# Mutating a minibinder against a Pseudomonas DUF7079 protein

The binder covered a patch of helices and loops on a DUF7079 domain-containing protein from Pseudomonas, where acidic side chains lay among aromatic rings. All structures and effects on binding were computed rather than measured.

Target sequence: MNERITSVKPEPAAAPAPQMTPEQRHQVRVAMSDAFVDTHIEFLWIARHLVGFDRELLKEIFYSEVAPACYGNIMTPVPPIWTGFDETWLQEEIEESLQARRDSWWRRQIDRFLNATWVWFFCKEIWAEIVEALDQAEAEQQPE

Starting 89-residue minibinder: QLPEVTVAAGEEAVVRVRLDRLGTARVIIPIDSPVEILEVTLERLDTGDTRTRIINRKYAAGDTVTMMMYLPDPTPGDAVIRVRARRVN

The two are predicted to dock like this:
Amino acid sequence: MNERITSVKPEPAAAPAPQMTPEQRHQVRVAMSDAFVDTHIEFLWIARHLVGFDRELLKEIFYSEVAPACYGNIMTPVPPIWTGFDETWLQEEIEESLQARRDSWWRRQIDRFLNATWVWFFCKEIWAEIVEALDQAEAEQQPE
Amino acid sequence: QLPEVTVAAGEEAVVRVRLDRLGTARVIIPIDSPVEILEVTLERLDTGDTRTRIINRKYAAGDTVTMMMYLPDPTPGDAVIRVRARRVN
């Protein structure tokens, strides 16, 4: 019989999933947010925090959690200069969005559409840079 | 035990931290009175390398802010974090 196939919460509470704890997810979120600053982006530093996690999960976190919270910084026509996001603001912004999706089926469908279209369109080059750096970071951490 | 630094309006708050093996440090900033944090700077003591994060965000008394700061060199080392803030009127 199929186990829990309808989990709507992205909380990795079930064992033995080779998973991301809430603290690890927070660290991944904070690291990824640094790809949205107005200065030079240290993609290798970002990637070093991502090694060891499933890439499809990382992609989901990027496009459905971090990029939606942060991409406005790079979309503002007269942008303030931001060179970092504090962890408290980032956590609150992401959790607010996730709570809204949990509370409303329609919000969840709209967000899925926008994340797959708008957010993807504007952030796909950032994600590509993260993936390239992730290849490099994984090579650094392959012990022999 | 994350290092903590309390910021007072009109002052630069300073705390020593240790960079980990990824060149990263975290700091806790308890907010005692309404302030706007303007920027947070990390300086590695042995090289003088710095990185500044521009925040420009207002916080209320009782808030607690956690910041992750880093330098590109993924080497452990001693560093200083400086927080610049101003009064919110």
């Amino acid at each position: 019989m199929n186990e829990r196939i309808t989990s709507v919460k992205p909380e990795p509470a079930a064992a033995p999933a080779p998973q991301m704890t809430p603290e690890q997810r927070h660290q991944v979120r904070v690291a990824m947010s640094d790809a949205f600053v107005d200065t030079h982006i240290e993609f290798l530093w970002i990637a070093r925090h991502l090694v060891g996690f499933d890439r499809e999960l990382l992609k989901e976190i990027f496009y459905s959690e971090v990029a939606p919270a942060c991409y406005g910084n790079i979309m503002t026509p007269v942008p303030p200069i931001w060179t970092g996001f504090d962890e408290t603001w980032l956590q609150e912004e992401i959790e607010e969005s996730l709570q809204a999706r949990r509370d409303s089926w329609w919000r969840r469908q709209i967000d899925r559409f926008l994340n797959a279209t708008w957010v993807w369109f504007f952030c796909k080059e950032i994600w590509a840079e993260i993936v390239e750096a992730l290849d490099q970071a994984e090579a650094e951490q392959q012990p022999e | 035990q994350l290092p903590e630094v309390t910021v007072a309006a009109g002052e630069e708050a300073v705390v020593r931290v240790r960079l980990d093996r990824l060149g990263t440090a975290r700091v806790i900033i308890p907010i005692d009175s309404p302030v706007e944090i303007l920027e947070v700077t990390l300086e590695r003591l042995d090289t003088g390398d710095t990185r500044t994060r521009i925040i420009n965000r207002k916080y209320a008394a009782g808030d607690t802010v956690t910041m992750m700061m880093y330098l590109p060199d993924p080497t452990p080392g001693d560093a200083v974090i400086r927080v610049r803030a101003r009064r919110v009127n």

Initially, binder strands 2, 4 and 5 and nearby loops met the target around D34, W45 and the stretch from T83 to W89. Each variant was made from the current lead, the best design up to that point.

## 1. Positions 66 and 74

Mutating T to K at position 66 and P to Y at position 74 was predicted to weaken binding greatly. Binder T66 had paired its backbone with target E87, while P74 rested against target R48. The variant could not be placed reliably, leaving the cause unresolved.

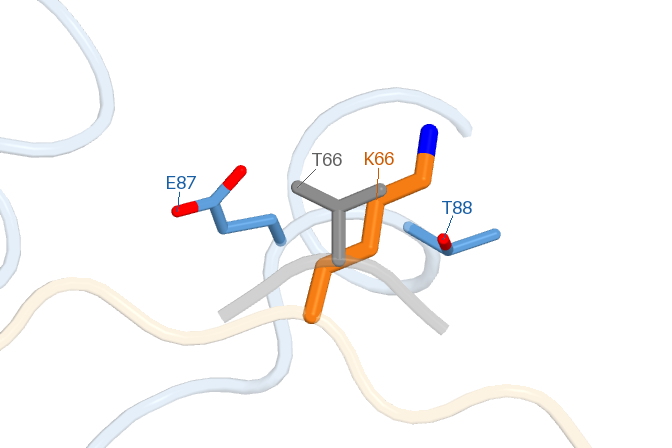
T to K at position 66 near target E87 and T88, with the old side chain gray, the new orange and target residues blue. Only one of the repeated predictions is pictured each time, with dashes for its possible hydrogen bonds; the description keeps to bonds found in a majority of the models.

## 2. Positions 70 and 74

With Y to N at position 70 and P to Y at position 74, predicted binding was far looser. Binder Y70 had hydrogen-bonded to target D34 and lain against E42 and W45, a surface asparagine is probably too small to cover. No dependable complex emerged, and tyrosine 74, shared with variant 1, was also suspect.

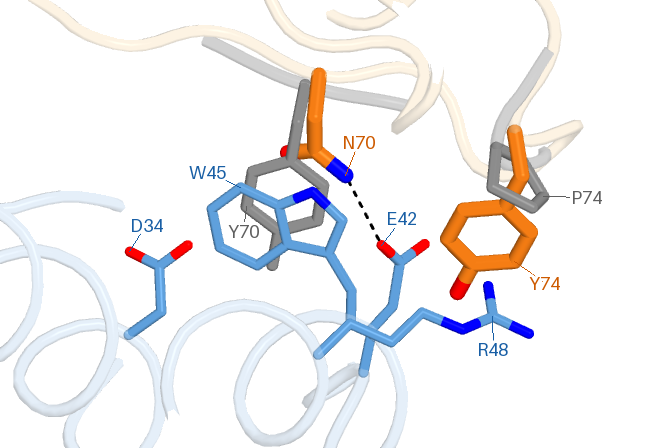
Y to N at position 70 and P to Y at position 74, near target D34, E42, W45 and R48.

## 3. Positions 58 and 59

All told, the variant with K to R at position 58 and Y to H at position 59 was predicted to bind more strongly, and became the current lead. Neither new residue touched the target steadily, and the tyrosine's hydrogen bond to target D86 disappeared. The benefit may have been indirect, since binder I54 and T66 gained backbone hydrogen bonds with target T83 and D86, respectively.

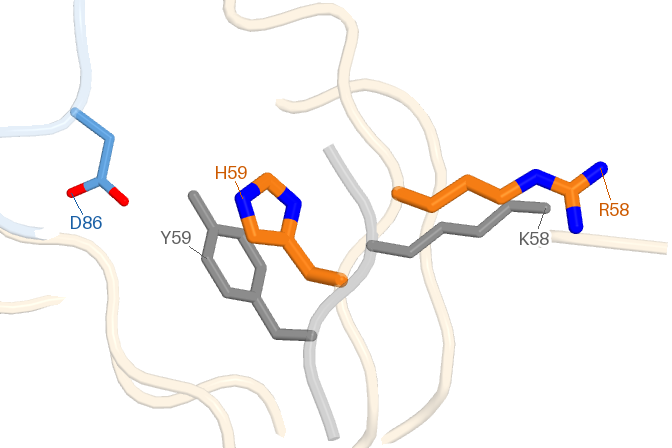
Y to H at position 59 and K to R at position 58, with target D86.

## 4. Positions 60 and 68

A to I at position 60 with M to H at position 68 made a stronger predicted binder, and both were carried forward. Binder I60 only grazed target D86 and W89. Binder H68 gave up methionine's contact with target V30 but stayed against W45 and hydrogen-bonded to E87, plausibly because a polar ring suits both aromatic and acidic neighbours. Elsewhere, binder I55 gained contact with target G84, and the backbone of binder R58 bonded to target W89.

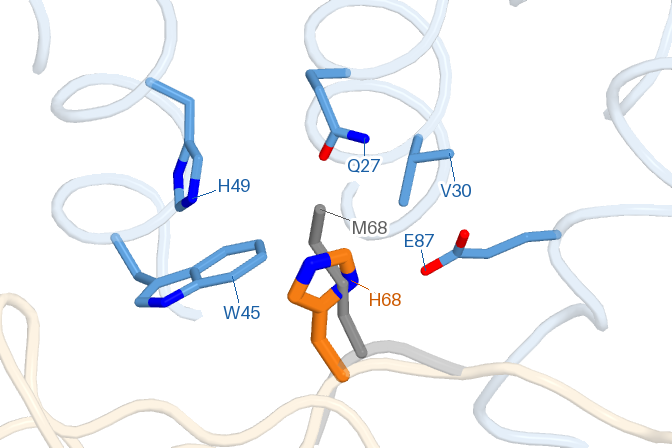
M to H at position 68, near target V30, W45 and E87.

## 5. Positions 53 and 59

Under R to Y at position 53 and H to W at position 59, computed affinity fell sharply. Binder R53 had formed a salt bridge with target D34. In the current lead, binder H59 had by now settled against target N73, W82, F85 and W89, pairing backbones with D86. Lost charge or added bulk could explain why no reliable pose was found.

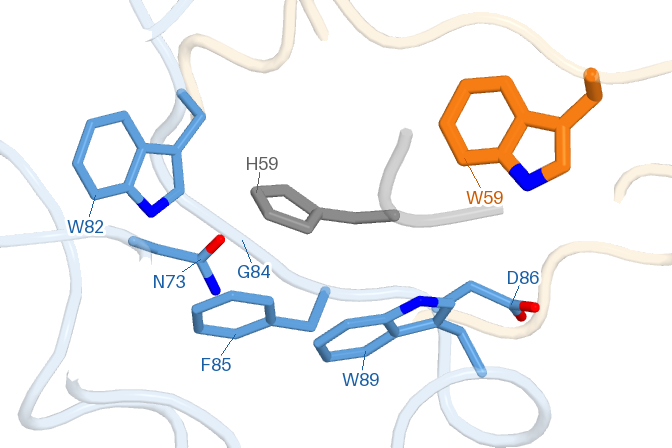
H to W at position 59, overlaid on the earlier pose near target N73, W82, F85 and W89.

## 6. Positions 24 and 60

The modelled effect of T to K at position 24 and I to T at position 60 was to weaken binding severely. Binder T24 had nestled against target W45 and hydrogen-bonded to it, whereas binder I60 made little contact. A long lysine may have fitted poorly, although the variant's placement was too uncertain to tell.

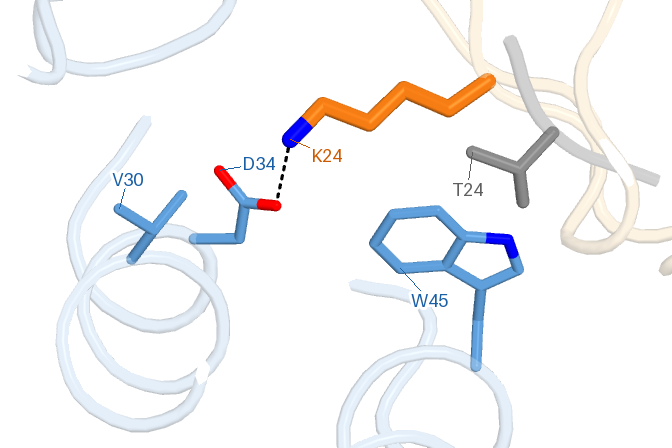
T to K at position 24, near target V30, D34 and W45.

## 7. Positions 61 and 67

With A to K at position 61 and M to R at position 67, binding was expected to be far looser. Binder K61 formed salt bridges with target E93 and E96, and R67 bonded to the target backbone at T83 and F85. However, backbone hydrogen bonds from binder positions 61 and 58 to target D86 and W89 vanished. The new polar contacts apparently could not compensate for a less well seated loop.

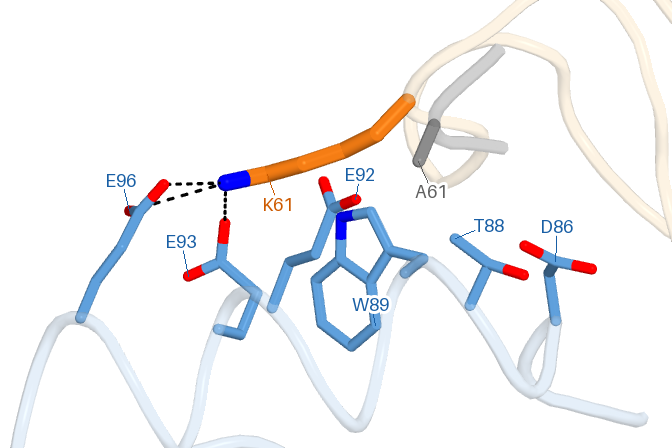
A to K at position 61, near target D86, W89, E93 and E96.

## 8. Positions 59 and 60

Overall, the variant reverting H to Y at position 59 and I to A at position 60 was predicted to bind more weakly. The pose shifted, and binder Y59 offered only a hydrogen bond to target D86, replacing histidine's backbone pairing and aromatic packing. Binder A60 made no lasting contact. The displaced pair had probably helped seat this loop.

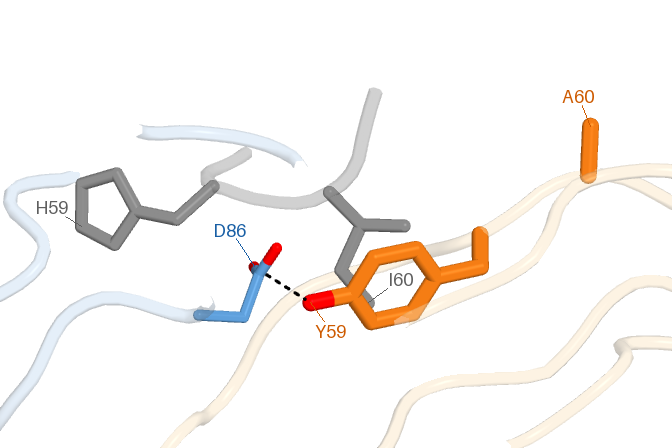
H to Y at position 59 and I to A at position 60 near target D86, with the old binder overlaid on the new pose.

## 9. Positions 26, 53 and 58

R to Y at position 26, R to G at position 53 and R to E at position 58 made a much weaker predicted binder, with no trustworthy pose. Binder R26 and R53 had formed salt bridges with target E87 and D34, respectively. Removing so much positive charge probably suited this acidic surface poorly.

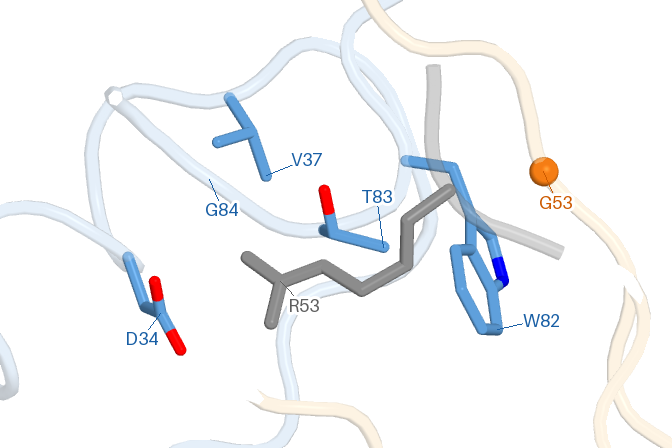
R to G at position 53, near target D34, W82 and T83.

## 10. Positions 22 and 54

Under L to Q at position 22 and I to L at position 54, predicted affinity dropped steeply, and the binder's placement became uncertain. Binder L22 had only brushed the target, while I54 lay against target I81 and paired backbones with T83 and G84. These contacts did not explain so large a loss.

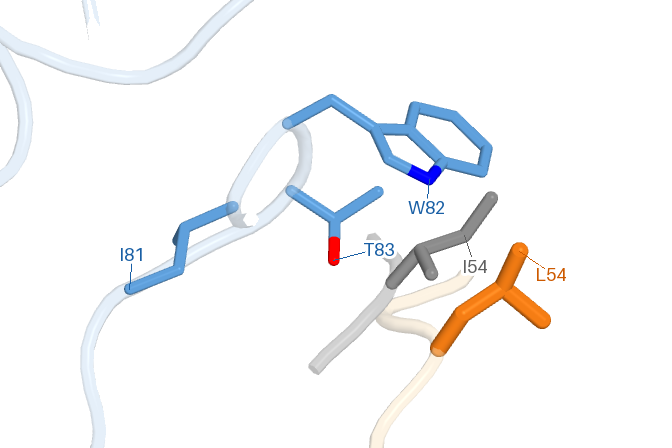
I to L at position 54, near target I81, W82 and T83.

## 11. Positions 65 and 70

Mutating V to R at position 65 and Y to F at position 70 greatly weakened modelled binding, leaving no convincing complex. Binder V65 had rested on target D86. Phenylalanine lacks the hydroxyl with which binder Y70 bonded to target D34, a plausible cost that could not be separated from the arginine's effect.

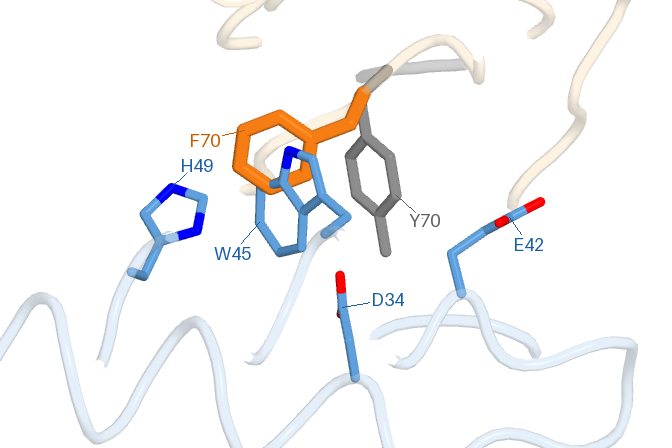
Y to F at position 70, overlaid on the earlier pose near target D34, E42 and W45.

## 12. Positions 26 and 54

With R to G at position 26 and I to W at position 54, computed binding was far looser and the pose unreliable. Glycine could not keep the salt bridge to target E87 and may have destabilised the binder's strand. Tryptophan may also have been too bulky beside target I81.

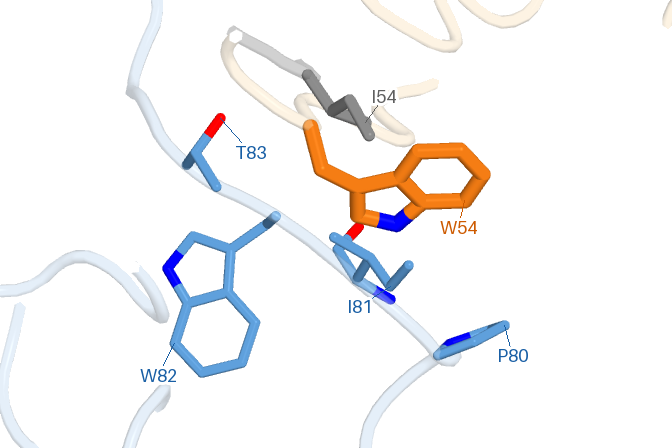
I to W at position 54, overlaid on the earlier pose near target P80, I81, W82 and T83.

## 13. Positions 58 and 61

All told, the variant with R to A at position 58 and A to P at position 61 was predicted to bind more weakly. Binder P61 still lay against target T88 and W89, but proline has no amide hydrogen to donate. Binder positions 59 and 61 lost their backbone bonds to target D86, and position 58 its bond to W89, again suggesting that this network mattered.

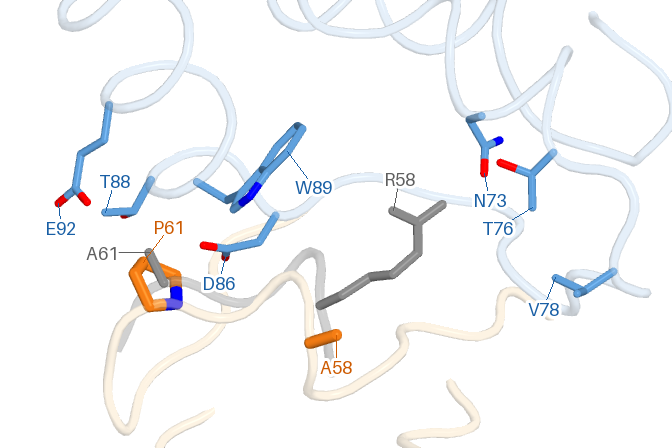
A to P at position 61 and R to A at position 58, near target D86, T88, W89 and E92.

## 14. Positions 64 and 68

T to E at position 64 with H to R at position 68 gave a far weaker predicted binder that could not be positioned confidently. Binder T64 had skimmed target D86, which might repel glutamate. Arginine might also have failed to reproduce the compact fit of binder H68 against target W45 and E87.

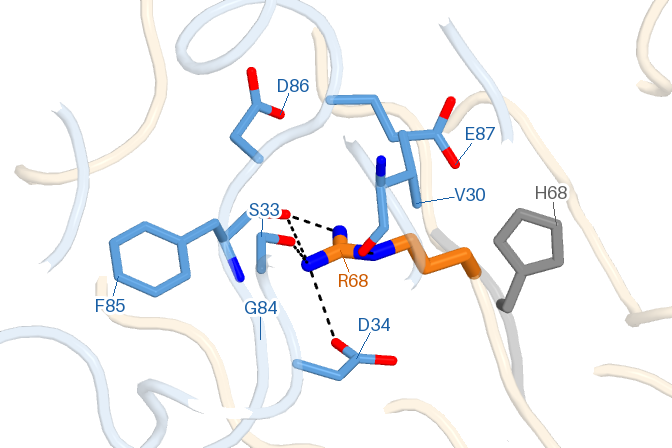
H to R at position 68, near target V30, D34 and E87.

## 15. Positions 51, 58 and 61

Under R to L at position 51, R to E at position 58 and A to L at position 61, expected affinity fell heavily, with no dependable pose. Binder R51 had grazed target H40 and E42, while binder R58 and A61 made backbone bonds to target W89 and D86. Lost positive charge, as in variant 9, or crowding at position 61 may have contributed.

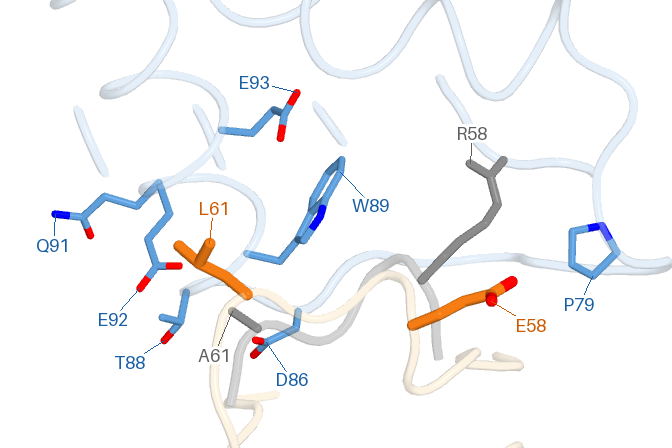
A to L at position 61 and R to E at position 58, overlaid on the earlier pose near target D86, T88 and W89.

## 16. Positions 22, 54 and 58

The predicted effect of L to K at position 22, I to V at position 54 and R to Y at position 58 was to weaken binding greatly. Lysine may have been repelled by target R48, and valine offered less surface to target I81. Without a reliable complex, neither explanation could be checked.

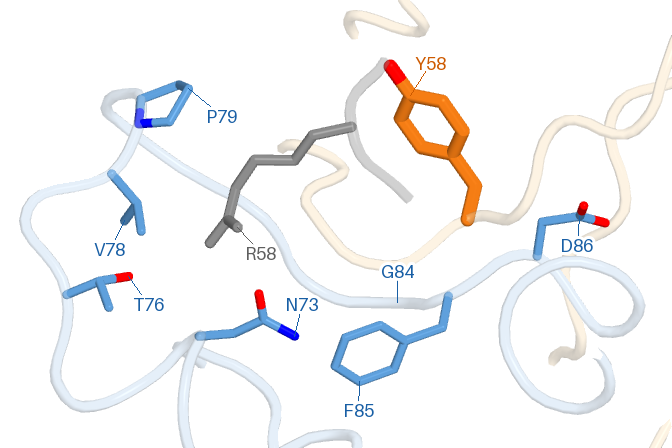
R to Y at position 58, overlaid on the earlier pose near target N73, V78 and D86.

## 17. Positions 34, 54 and 74

With P to S at position 34, I to Y at position 54 and P to Q at position 74, predicted binding was tighter, and this variant became the current lead. Binder Y54 stayed against target I81, now pairing backbones with W82 and G84. Binder Q74 reached target W45 and hydrogen-bonded to R48, as its flexible amide side chain allows. Binder H68 gained a bond to target D34, while binder S34 made no steady contact. No single mutation could be credited.

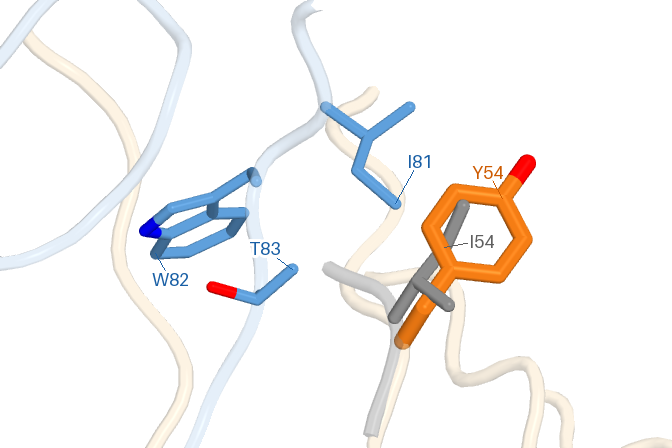
I to Y at position 54, near target I81, W82 and T83.

## 18. Positions 67, 68 and 74

Overall, the variant with M to N at position 67, H to I at position 68 and Q to D at position 74 was predicted to bind far more weakly. Binder N67 remained peripheral, and I68 touched target V30 and W45 but lost the hydrogen bond to D34. Binder D74 formed a salt bridge with target R48, perhaps offset by repulsion from nearby target E140.

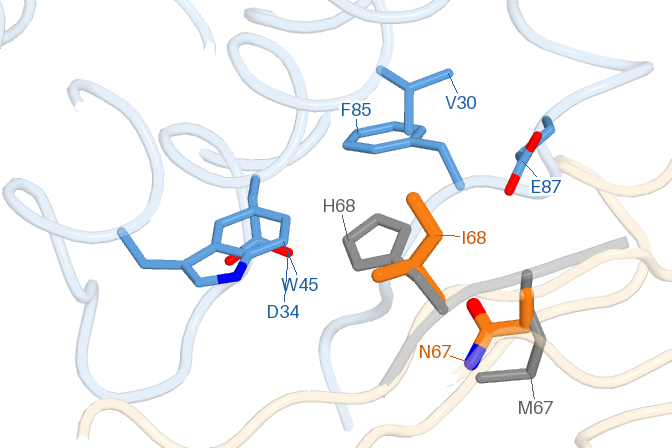
H to I at position 68 and M to N at position 67, near target V30, D34, W45 and E87.

## 19. Positions 53 and 66

R to P at position 53 with T to R at position 66 made a much weaker predicted binder, without a credible pose. Proline removed the charge facing target D34 and probably distorted binder strand 4. Arginine, like lysine in variant 1, may have disturbed the backbone pairing with target E87.

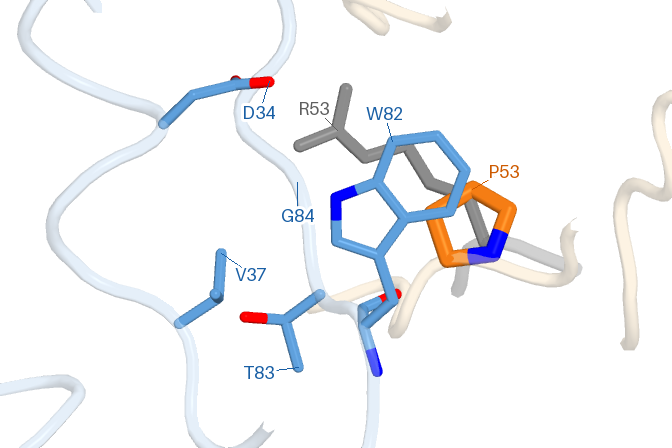
R to P at position 53, overlaid on the earlier pose near target D34, W82 and T83.

## The final design and the target's preferences

The best design was variant 17, which also carried the mutations of variants 3 and 4. It had a confidently modelled interface and was predicted to bind far better than the start.

Final sequence: QLPEVTVAAGEEAVVRVRLDRLGTARVIIPIDSSVEILEVTLERLDTGDTRTRYINRRHIAGDTVTMHMYLPDQTPGDAVIRVRARRVN

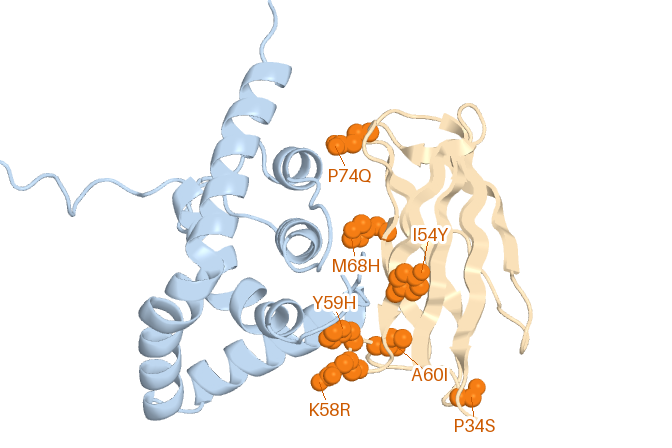
The final complex, with the target pale blue, the binder pale orange and side chains differing from the start as orange spheres.

The predictions favored a binder that followed target W82 to W89 with backbone hydrogen bonds from positions 54, 58, 59, 61 and 66. The preferred side chains were tyrosine at 54 against target I81, histidine at 59 against target F85 and W89, a small alanine at 61 and threonine at 66.

They also favored arginines at binder positions 26 and 53, facing target E87 and D34. Around target W45, they favored side chains able to hydrogen-bond: threonine at 24, histidine at 68, tyrosine at 70 and glutamine at 74.

Because mutations always came together, these individual preferences remained inferences. The changes to avoid appeared to be removing interface arginines, adding acidic residues, putting proline at 53 or 61, and gaining salt bridges at the expense of backbone hydrogen bonds.